# Engineering a nanobody against a DUF4329 domain-containing protein

The starting design is a nanobody of 124 residues that rests against its target mainly through the CDR2 and CDR3 loops. The target is a DUF4329 domain-containing protein from Cystobacterineae.

Target sequence: MVGPFDSLMTLAPELCTVVKELPGATAGNTREGQEYCGVIYQRNFESAFYASHPSTLSHPLPMPGGRKSCRPPEFVSDPDAQTVNIYADFHSHPAITGFSPEDLQLRTQRYYFRMMFNPVCEIRLYDFQGRTVFILEGGQFVPVKRITDDLRGE

Starting design: EVQVVESGGGLVQPGGSLRLSCAASGFADGTKVLVMAWYRQAPGNQHERVAIIADDGNTNYRDSVKGRFTISRDNAKNTGYLQMNSLKSEDTAVYYCATSTSSLSLLTNSFDYWGQGTQVTVSS

Backbone model:
């Protein structure tokens, strides 16, 4: 795991630094690269944030552009905590890209946020409830886009 | 205009209880308070978060208050509460309610709207 940190603003750049050293994490394209993923959590009764150990596996799925999918862990085992609160998932992109449409409209887990970062450590955060994409700039999350529902999703 | 108003502070003896209230109002129609937190500051100390609650009821607490304090909220009234039991002298501080209309505050500890504070004094 990666932590502790006082906020996601300090966690996210460090997590990106750790992940970008992993095999295939900065390959520059989706077919040869690998996504890495995990979750962002707090230990119960603590205010510090942690990231779970990044997954070392990706499997290609029938996704646009041949992108490989990463499955974050279903639960976190932290030897120093009985229970944890999971607030977000995260995943890396091996190319300098932002969120895909699937990243913003599909939820396989019901966390508050989804974070992504790319090989230059551009960090984006999606607030599922507020439907707002943020980018980390100058040590702060700055809103850059509100996702309005398409007519089908309302 | 958004207003956040704390109440319920006072003087109690060690082992006593207080219930703080935080009334949030003045939000635009359709705007929802998603996160509420209680902070405290004693003289000479930095602000510290005591408890936090999301609109779905998810909570977290500072270790020093665990088992003694309970944060709750009434979403229909945009009101938050901090039940403070088994009070100790080290709980003496000004308590501030912080509110946000963005879930982002759960991860940043940064809040848009703050009350003016209510004094809690625990002394024998």
């Amino acid at each position: 795991m990666v932590g502790p940190f006082d906020s996601l603003m300090t966690l996210a750049p460090e997590l990106c630094t750790v992940v970008k050293e992993l095999p295939g994490a900065t390959a520059g394209n989706t077919r040869e690269g690998q996504e890495y993923c995990g979750v962002i959590y707090q230990r119960n009764f603590e205010s510090a944030f942690y990231a779970s150990h990044p997954s070392t596996l990706s499997h290609p799925l029938p996704m646009p552009g041949g992108r490989k999918s990463c499955r974050p862990p279903e639960f976190v085992s932290d030897p120093d905590a009985q229970t944890v609160n999971i607030y977000a998932d995260f995943h890396s992109h091996p190319a300098i890209t932002g969120f895909s449409p699937e990243d913003l409209q599909l939820r396989t887990q019901r966390y508050y946020f989804r974070m992504m970062f790319n090989p230059v450590c551009e960090i984006r955060l999606y607030d599922f409830q507020g439907r707002t994409v943020f980018i980390l700039e100058g040590g702060q999350f700055v809103p850059v886009k509100r996702i309005t529902d398409d007519l089908r999703g309302e | 205009e958004v207003q956040v108003v704390e109440s319920g502070g006072g003087l109690v003896q060690p082992g006593g209880s207080l219930r703080l209230s935080c009334a949030a109002s003045g939000f635009a129609d359709g705007t929802k308070v998603l996160v509420m937190a209680w902070y405290r500051q004693a003289p000479g100390n930095q602000h510290e978060r005591v408890a936090i609650i999301a609109d779905d009821g998810n909570t977290n607490y500072r270790d020093s208050v665990k088992g003694r304090f309970t944060i709750s909220r009434d979403n229909a009234k945009n009101t938050g509460y901090l039940q403070m039991n088994s009070l100790k002298s080290e709980d003496t501080a000004v308590y501030y309610c912080a509110t946000s209309t963005s879930s982002l505050s759960l991860l940043t500890n940064s809040f848009d709207y703050w009350g003016q504070g209510t004094q809690v004094t625990v002394s024998s």

Numbering runs sequentially along each chain, without an antibody scheme. All structures and outcomes here are computational predictions, judged at the interface, and none is measured.

In CDR2, binder D56 and N58 hydrogen-bond to target Y112, while binder N60 and Y61 meet the target loop around F45. In CDR3, binder L104, L106 and L107 lie against a largely aromatic surface that includes target F49, Y87, F113, F134 and F141. Each variant is made from the best design so far, called the current lead, and compared with it.

## T108→S

Binder T108, in CDR3, rests against M9 in a target helix. When serine takes its place, predicted affinity for the target falls. The variant cannot be placed on the target with confidence, so its contacts are uncertain. Serine keeps the hydroxyl but lacks threonine's methyl group, which probably provides a nonpolar contact with the methionine. The starting design remains the lead.

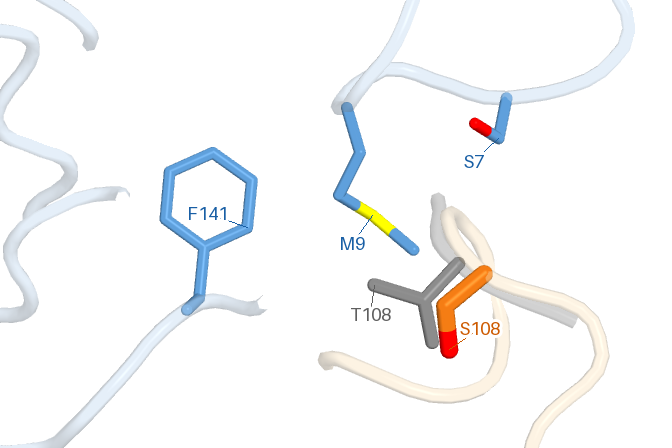
T108→S beside target S7, M9 and F141, with the old side chain in gray, the new one in orange and target residues in blue. Only one of the repeated predictions is pictured each time, with dashes for its possible hydrogen bonds; the description keeps to bonds found in a majority of the models.

## S110→K

Binder S110, in CDR3, has no consistent contact with the target. The model says that S110→K strengthens the interface. The lysine forms a hydrogen bond to target Q140, probably because its long, flexible side chain spans a gap that serine cannot. This variant becomes the current lead.

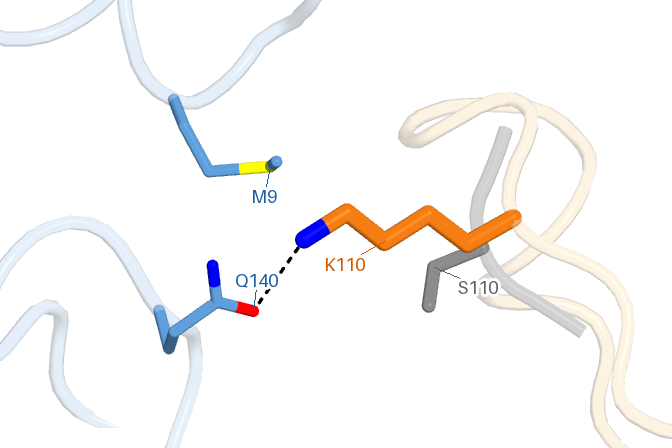
S110→K with target M9 and Q140.

## D29→S

Binder D29 lies in CDR1 and makes no lasting contact with the target. Our model suggests that D29→S has little effect on recognition. Serine finds no partner either, so the position seems too remote for the lost charge to matter. The lead keeps D29.

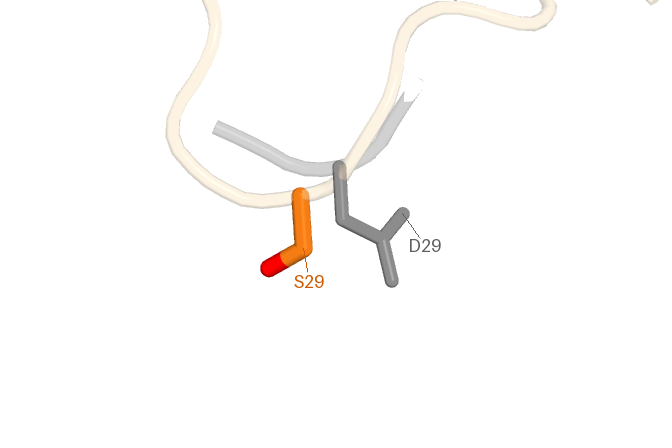
D29→S, with no target residue near enough to show.

## A54→V

Binder A54, in CDR2, sits against target Y112. Versus the current lead, A54→V is predicted to bind worse.

Valine still touches Y112, but the surrounding contacts shift. Binder R49 gains hydrogen bonds to target Q42 and Y87, and binder N58 takes over from D56 in packing against Y112. Binder N60 loses its bonds to target Q42 and the F45 backbone. The added bulk probably nudges CDR2 out of position, at a cost the new contacts do not repay. Alanine stays.

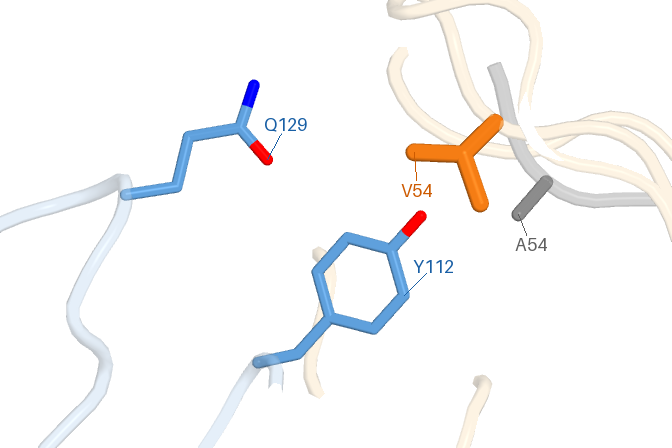
A54→V with target Y112 and Q129.

## N60→Q

Binder N60, in CDR2, hydrogen-bonds to target Q42 and to the backbone of target R43, F45 and E46. With glutamine here, predicted affinity falls sharply. No reliable arrangement of the complex emerges. Glutamine carries the same amide one carbon farther out, which likely spoils the precise geometry that bonds to a backbone require. The lead keeps N60.

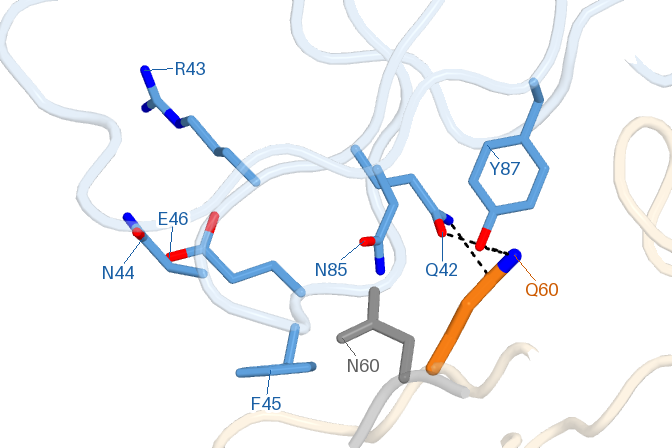
N60→Q with target Q42 through E46, N85 and Y87.

## T108→Q

This mutation exchanges binder T108, which contacts target M9, for a longer polar residue. The model says that T108→Q greatly weakens the interface. The binder's placement becomes uncertain, so no new contacts can be assigned. A flexible amide is plausibly a poor substitute for a compact, branched side chain beside methionine. Threonine is retained.

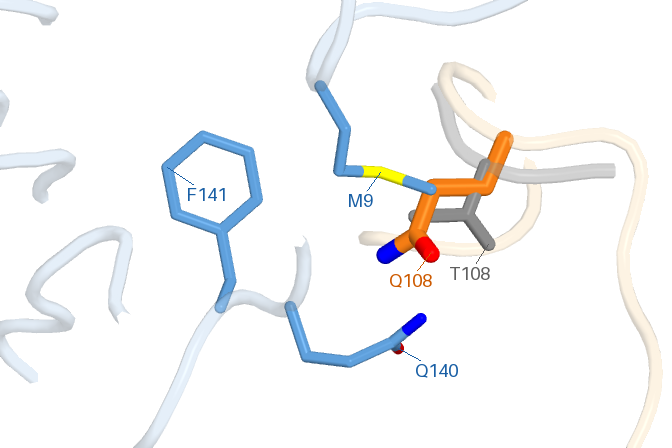
T108→Q with target M9, Q140 and F141.

## L104→G

Binder L104, in CDR3, nestles among target F113, F134 and F141, all on strands. Our model suggests that L104→G severely hinders recognition. It offers no dependable binding orientation for the variant. Removing the side chain probably leaves the phenylalanine patch uncovered, and glycine may also loosen the loop. Leucine stays.

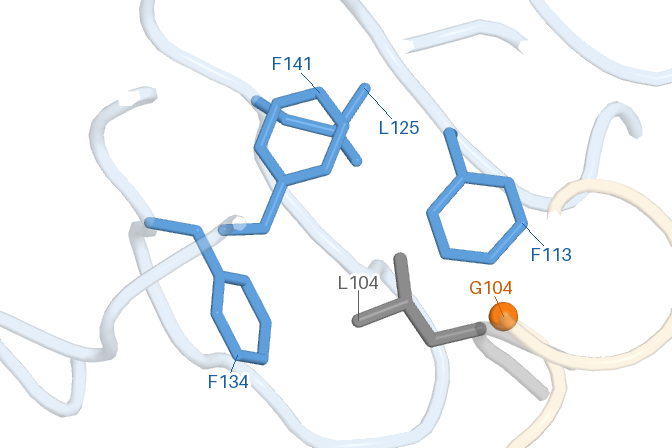
L104→G, laid onto the earlier design's pose, with target F113, L125, F134 and F141.

## S103→Y

In the current lead, binder S103 in CDR3 touches target F113. Versus that lead, S103→Y is predicted to bind far better.

Tyrosine keeps the F113 contact and also lies against target Y112 and Q129, although binder A54 loses its close contact with Y112. The broad ring probably fills space that serine leaves open, burying more of this aromatic surface. The variant becomes the current lead, carrying both Y103 and K110.

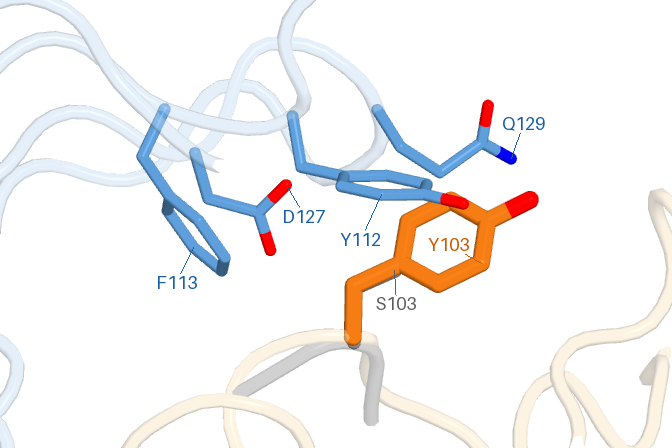
S103→Y with target Y112, F113, D127 and Q129.

## D56→L

Binder D56, in CDR2, both hydrogen-bonds to target Y112 and presses against it. When leucine is put in its place, predicted affinity drops steeply. Leucine only grazes Y112. It resembles aspartate in shape, but its side chain cannot accept a hydrogen bond, which likely accounts for much of the loss. The lead keeps D56.

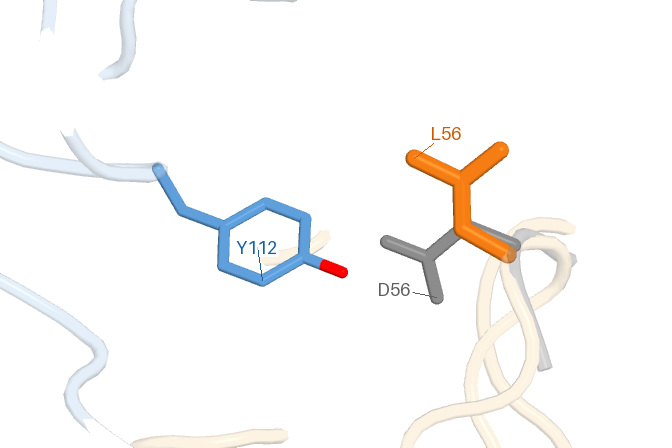
D56→L with target Y112.

## N60→E

Binder N60 bonds to target Q42 and to the backbone of target F45 and E46 in the current lead. The model says that N60→E weakens the interface substantially.

Glutamate makes none of those bonds and touches target S47 instead. Binder Y61 also loses its contact with target F45, and binder L107 its backbone bond to target L8. Glutamate is longer than asparagine and, when charged, cannot donate a side-chain hydrogen bond. Since neutral glutamine also fares badly, length is the likely shared problem. Asparagine stays.

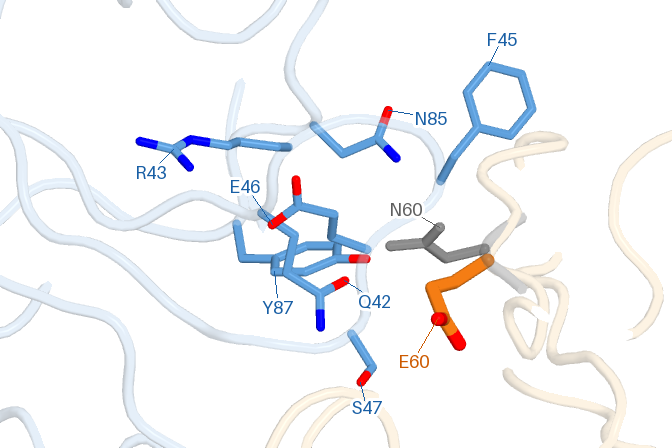
N60→E with nearby target residues, including Q42, F45, E46 and S47.

## A54→F

Binder A54 now makes only glancing contact with target Y112. Our model suggests that A54→F strongly hinders recognition. The variant has no trustworthy modelled position on the target. Together with the valine result, this suggests that there is little room here: a light contact need not mean a cavity waiting to be filled. The lead keeps A54.

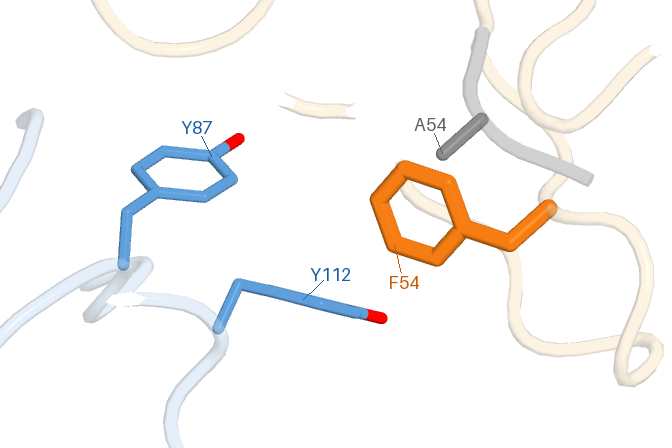
A54→F with target Y87 and Y112.

## T108→N

Binder T108 still leans on target M9, and asparagine offers a polar side chain of similar size. Versus the current lead, T108→N is expected to bind worse.

Asparagine scarcely reaches M9. The backbone bond between binder L107 and target L8 disappears, as does the bond from binder N60 to the target F45 backbone. Serine, glutamine and asparagine all lack threonine's methyl-bearing branch, which may both contact M9 and steady the neighboring backbone. Threonine stays.

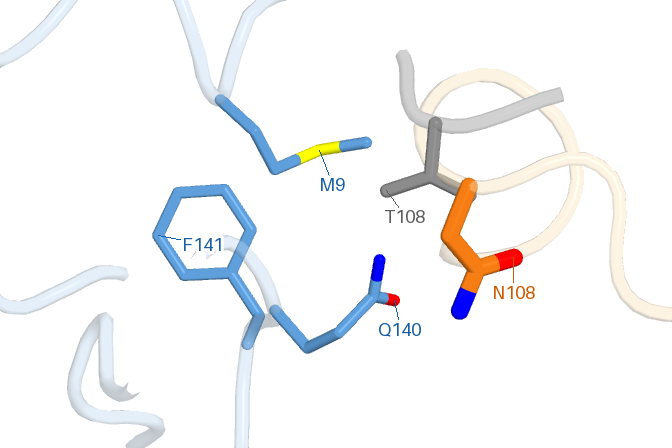
T108→N with target M9, Q140 and F141.

## L106→W

Binder L106, in CDR3, lies against target Y87 and Y112. When tryptophan replaces it, computed affinity falls a long way.

Tryptophan hydrogen-bonds to target Q42 and contacts F49 and Y87, but leaves Y112. In CDR2, binder T59 loses its backbone bond to target N85, while binder N60 and Y61 both lose their hold on target F45. The large ring appears to win its local contacts by displacing the adjacent part of the interface. The lead keeps L106.

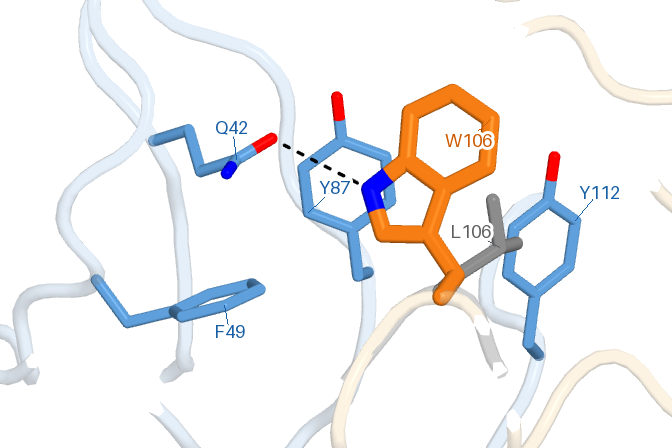
L106→W with target Q42, F49, Y87 and Y112.

## A28→P

Binder A28, in CDR1, has no regular partner on the target. The model says that A28→P leaves the interface essentially intact. Proline also stays clear of the target, so any restriction it places on the backbone probably has little bearing on the binding surface. The mutation is not carried forward.

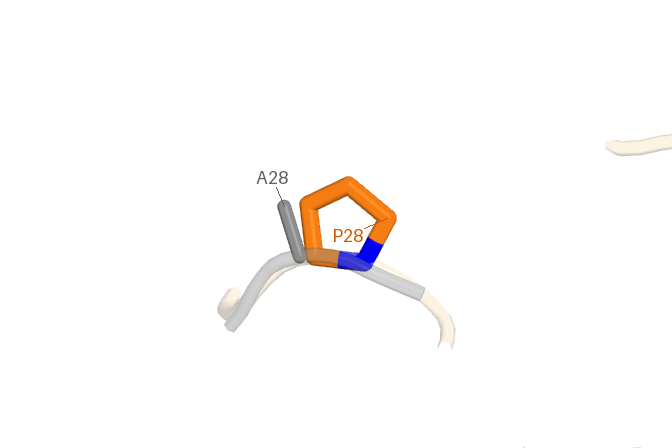
A28→P, with no target residue close enough to appear.

## N58→F

Binder N58, in CDR2, forms a hydrogen bond with target Y112. Our model suggests that N58→F greatly impairs recognition. Phenylalanine settles against target N85 and Y87, giving up the Y112 bond, and the backbone of binder T59 loses its bond to N85. The new packing seems a poor exchange for these polar contacts. Asparagine is retained.

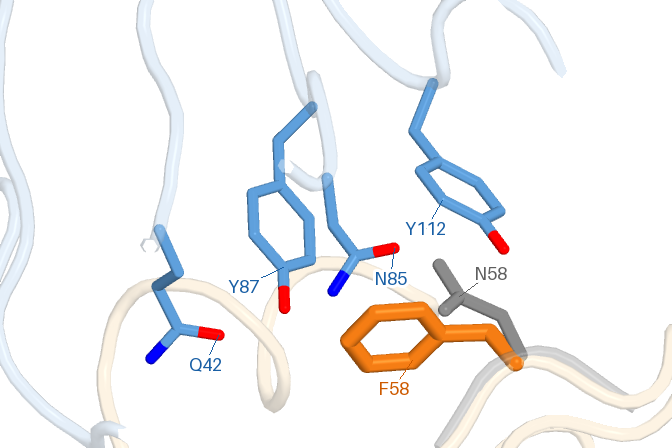
N58→F with target Q42, N85, Y87 and Y112.

## D56→I

Here isoleucine replaces binder D56, which meets target Y112 through both packing and hydrogen bonding. Versus the current lead, D56→I is predicted to bind far worse. Isoleucine maintains the packing but not the bond. Both it and leucine fare badly despite their different degrees of contact, which points to aspartate's polar interaction as the important one. D56 stays.

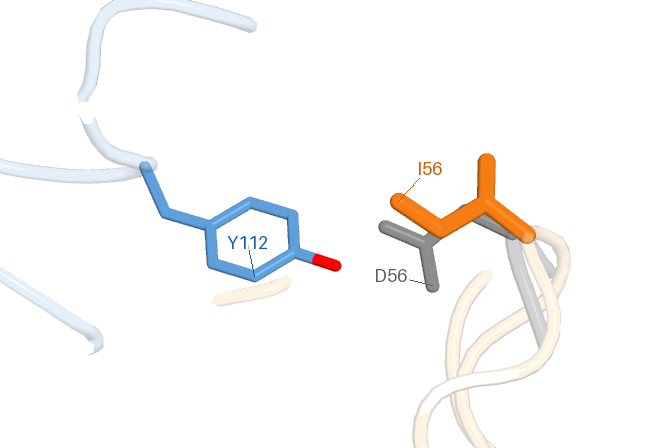
D56→I with target Y112.

## L106→Y

This mutation puts a tyrosine at binder position 106, where leucine contacts target Y87 and Y112. With it in the binder, predicted affinity falls sharply. The new ring touches Y87 and hydrogen-bonds to it, but the Y112 contact is gone, as with tryptophan. The smaller, aliphatic leucine probably fits against both target tyrosines in a way these rigid rings cannot. The lead is unchanged.

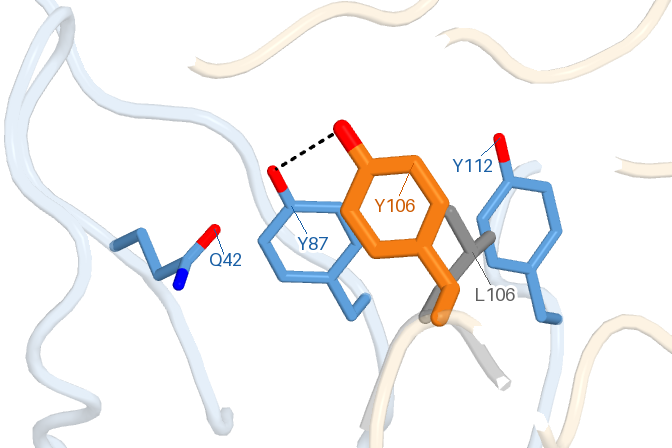
L106→Y with target Q42, Y87 and Y112.

## The design with S103→Y and S110→K

The best design of the series carries S103→Y and S110→K. It is predicted to bind far better than the starting design, and its interface is modelled with confidence.

Final design: EVQVVESGGGLVQPGGSLRLSCAASGFADGTKVLVMAWYRQAPGNQHERVAIIADDGNTNYRDSVKGRFTISRDNAKNTGYLQMNSLKSEDTAVYYCATSTSYLSLLTNKFDYWGQGTQVTVSS

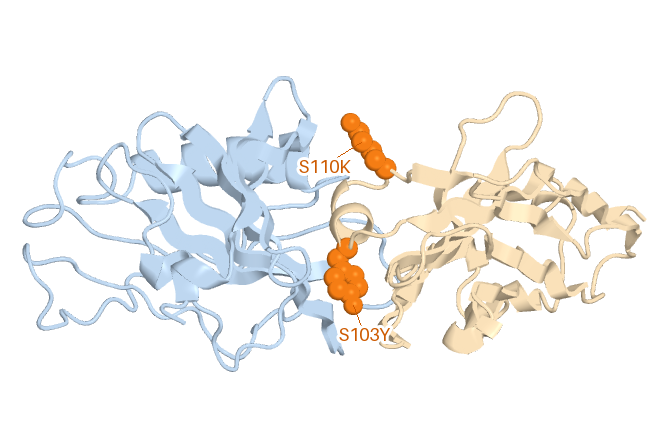
The whole final complex, with the target in pale blue, the binder in pale orange and the changed side chains, Y103 and K110, as orange spheres.

## What this target wants from a binder

The predictions favor a CDR3 that covers the target's aromatic surface with closely fitted side chains. They prefer tyrosine at binder position 103, against target Y112, F113 and Q129, and leucine at both 104 and 106, against the target's phenylalanines and tyrosines respectively. Threonine at 108 suits target M9. Binder L107 adds packing and a backbone bond to target L8, although no variant tests it. Lysine is favored over serine at 110, but its bond to target Q140 is not among the final modelled contacts, so the reason is uncertain.

In CDR2, the predictions favor short polar side chains: aspartate at 56 and asparagine at 58 to bond with target Y112, and asparagine at 60 for target Q42 and the adjoining loop backbone. Position 54 is best kept small. The CDR1 mutations at 28 and 29 make little predicted difference.

The changes to avoid, by these predictions, are hydrophobic replacements at 56 or 58, extra length at 60, added bulk at 54 or 106, and loss of the side chain at 104 or the threonine branch at 108. A larger residue is favored only where it adds contact while sparing the hydrogen bonds that appear to hold CDR2 in place.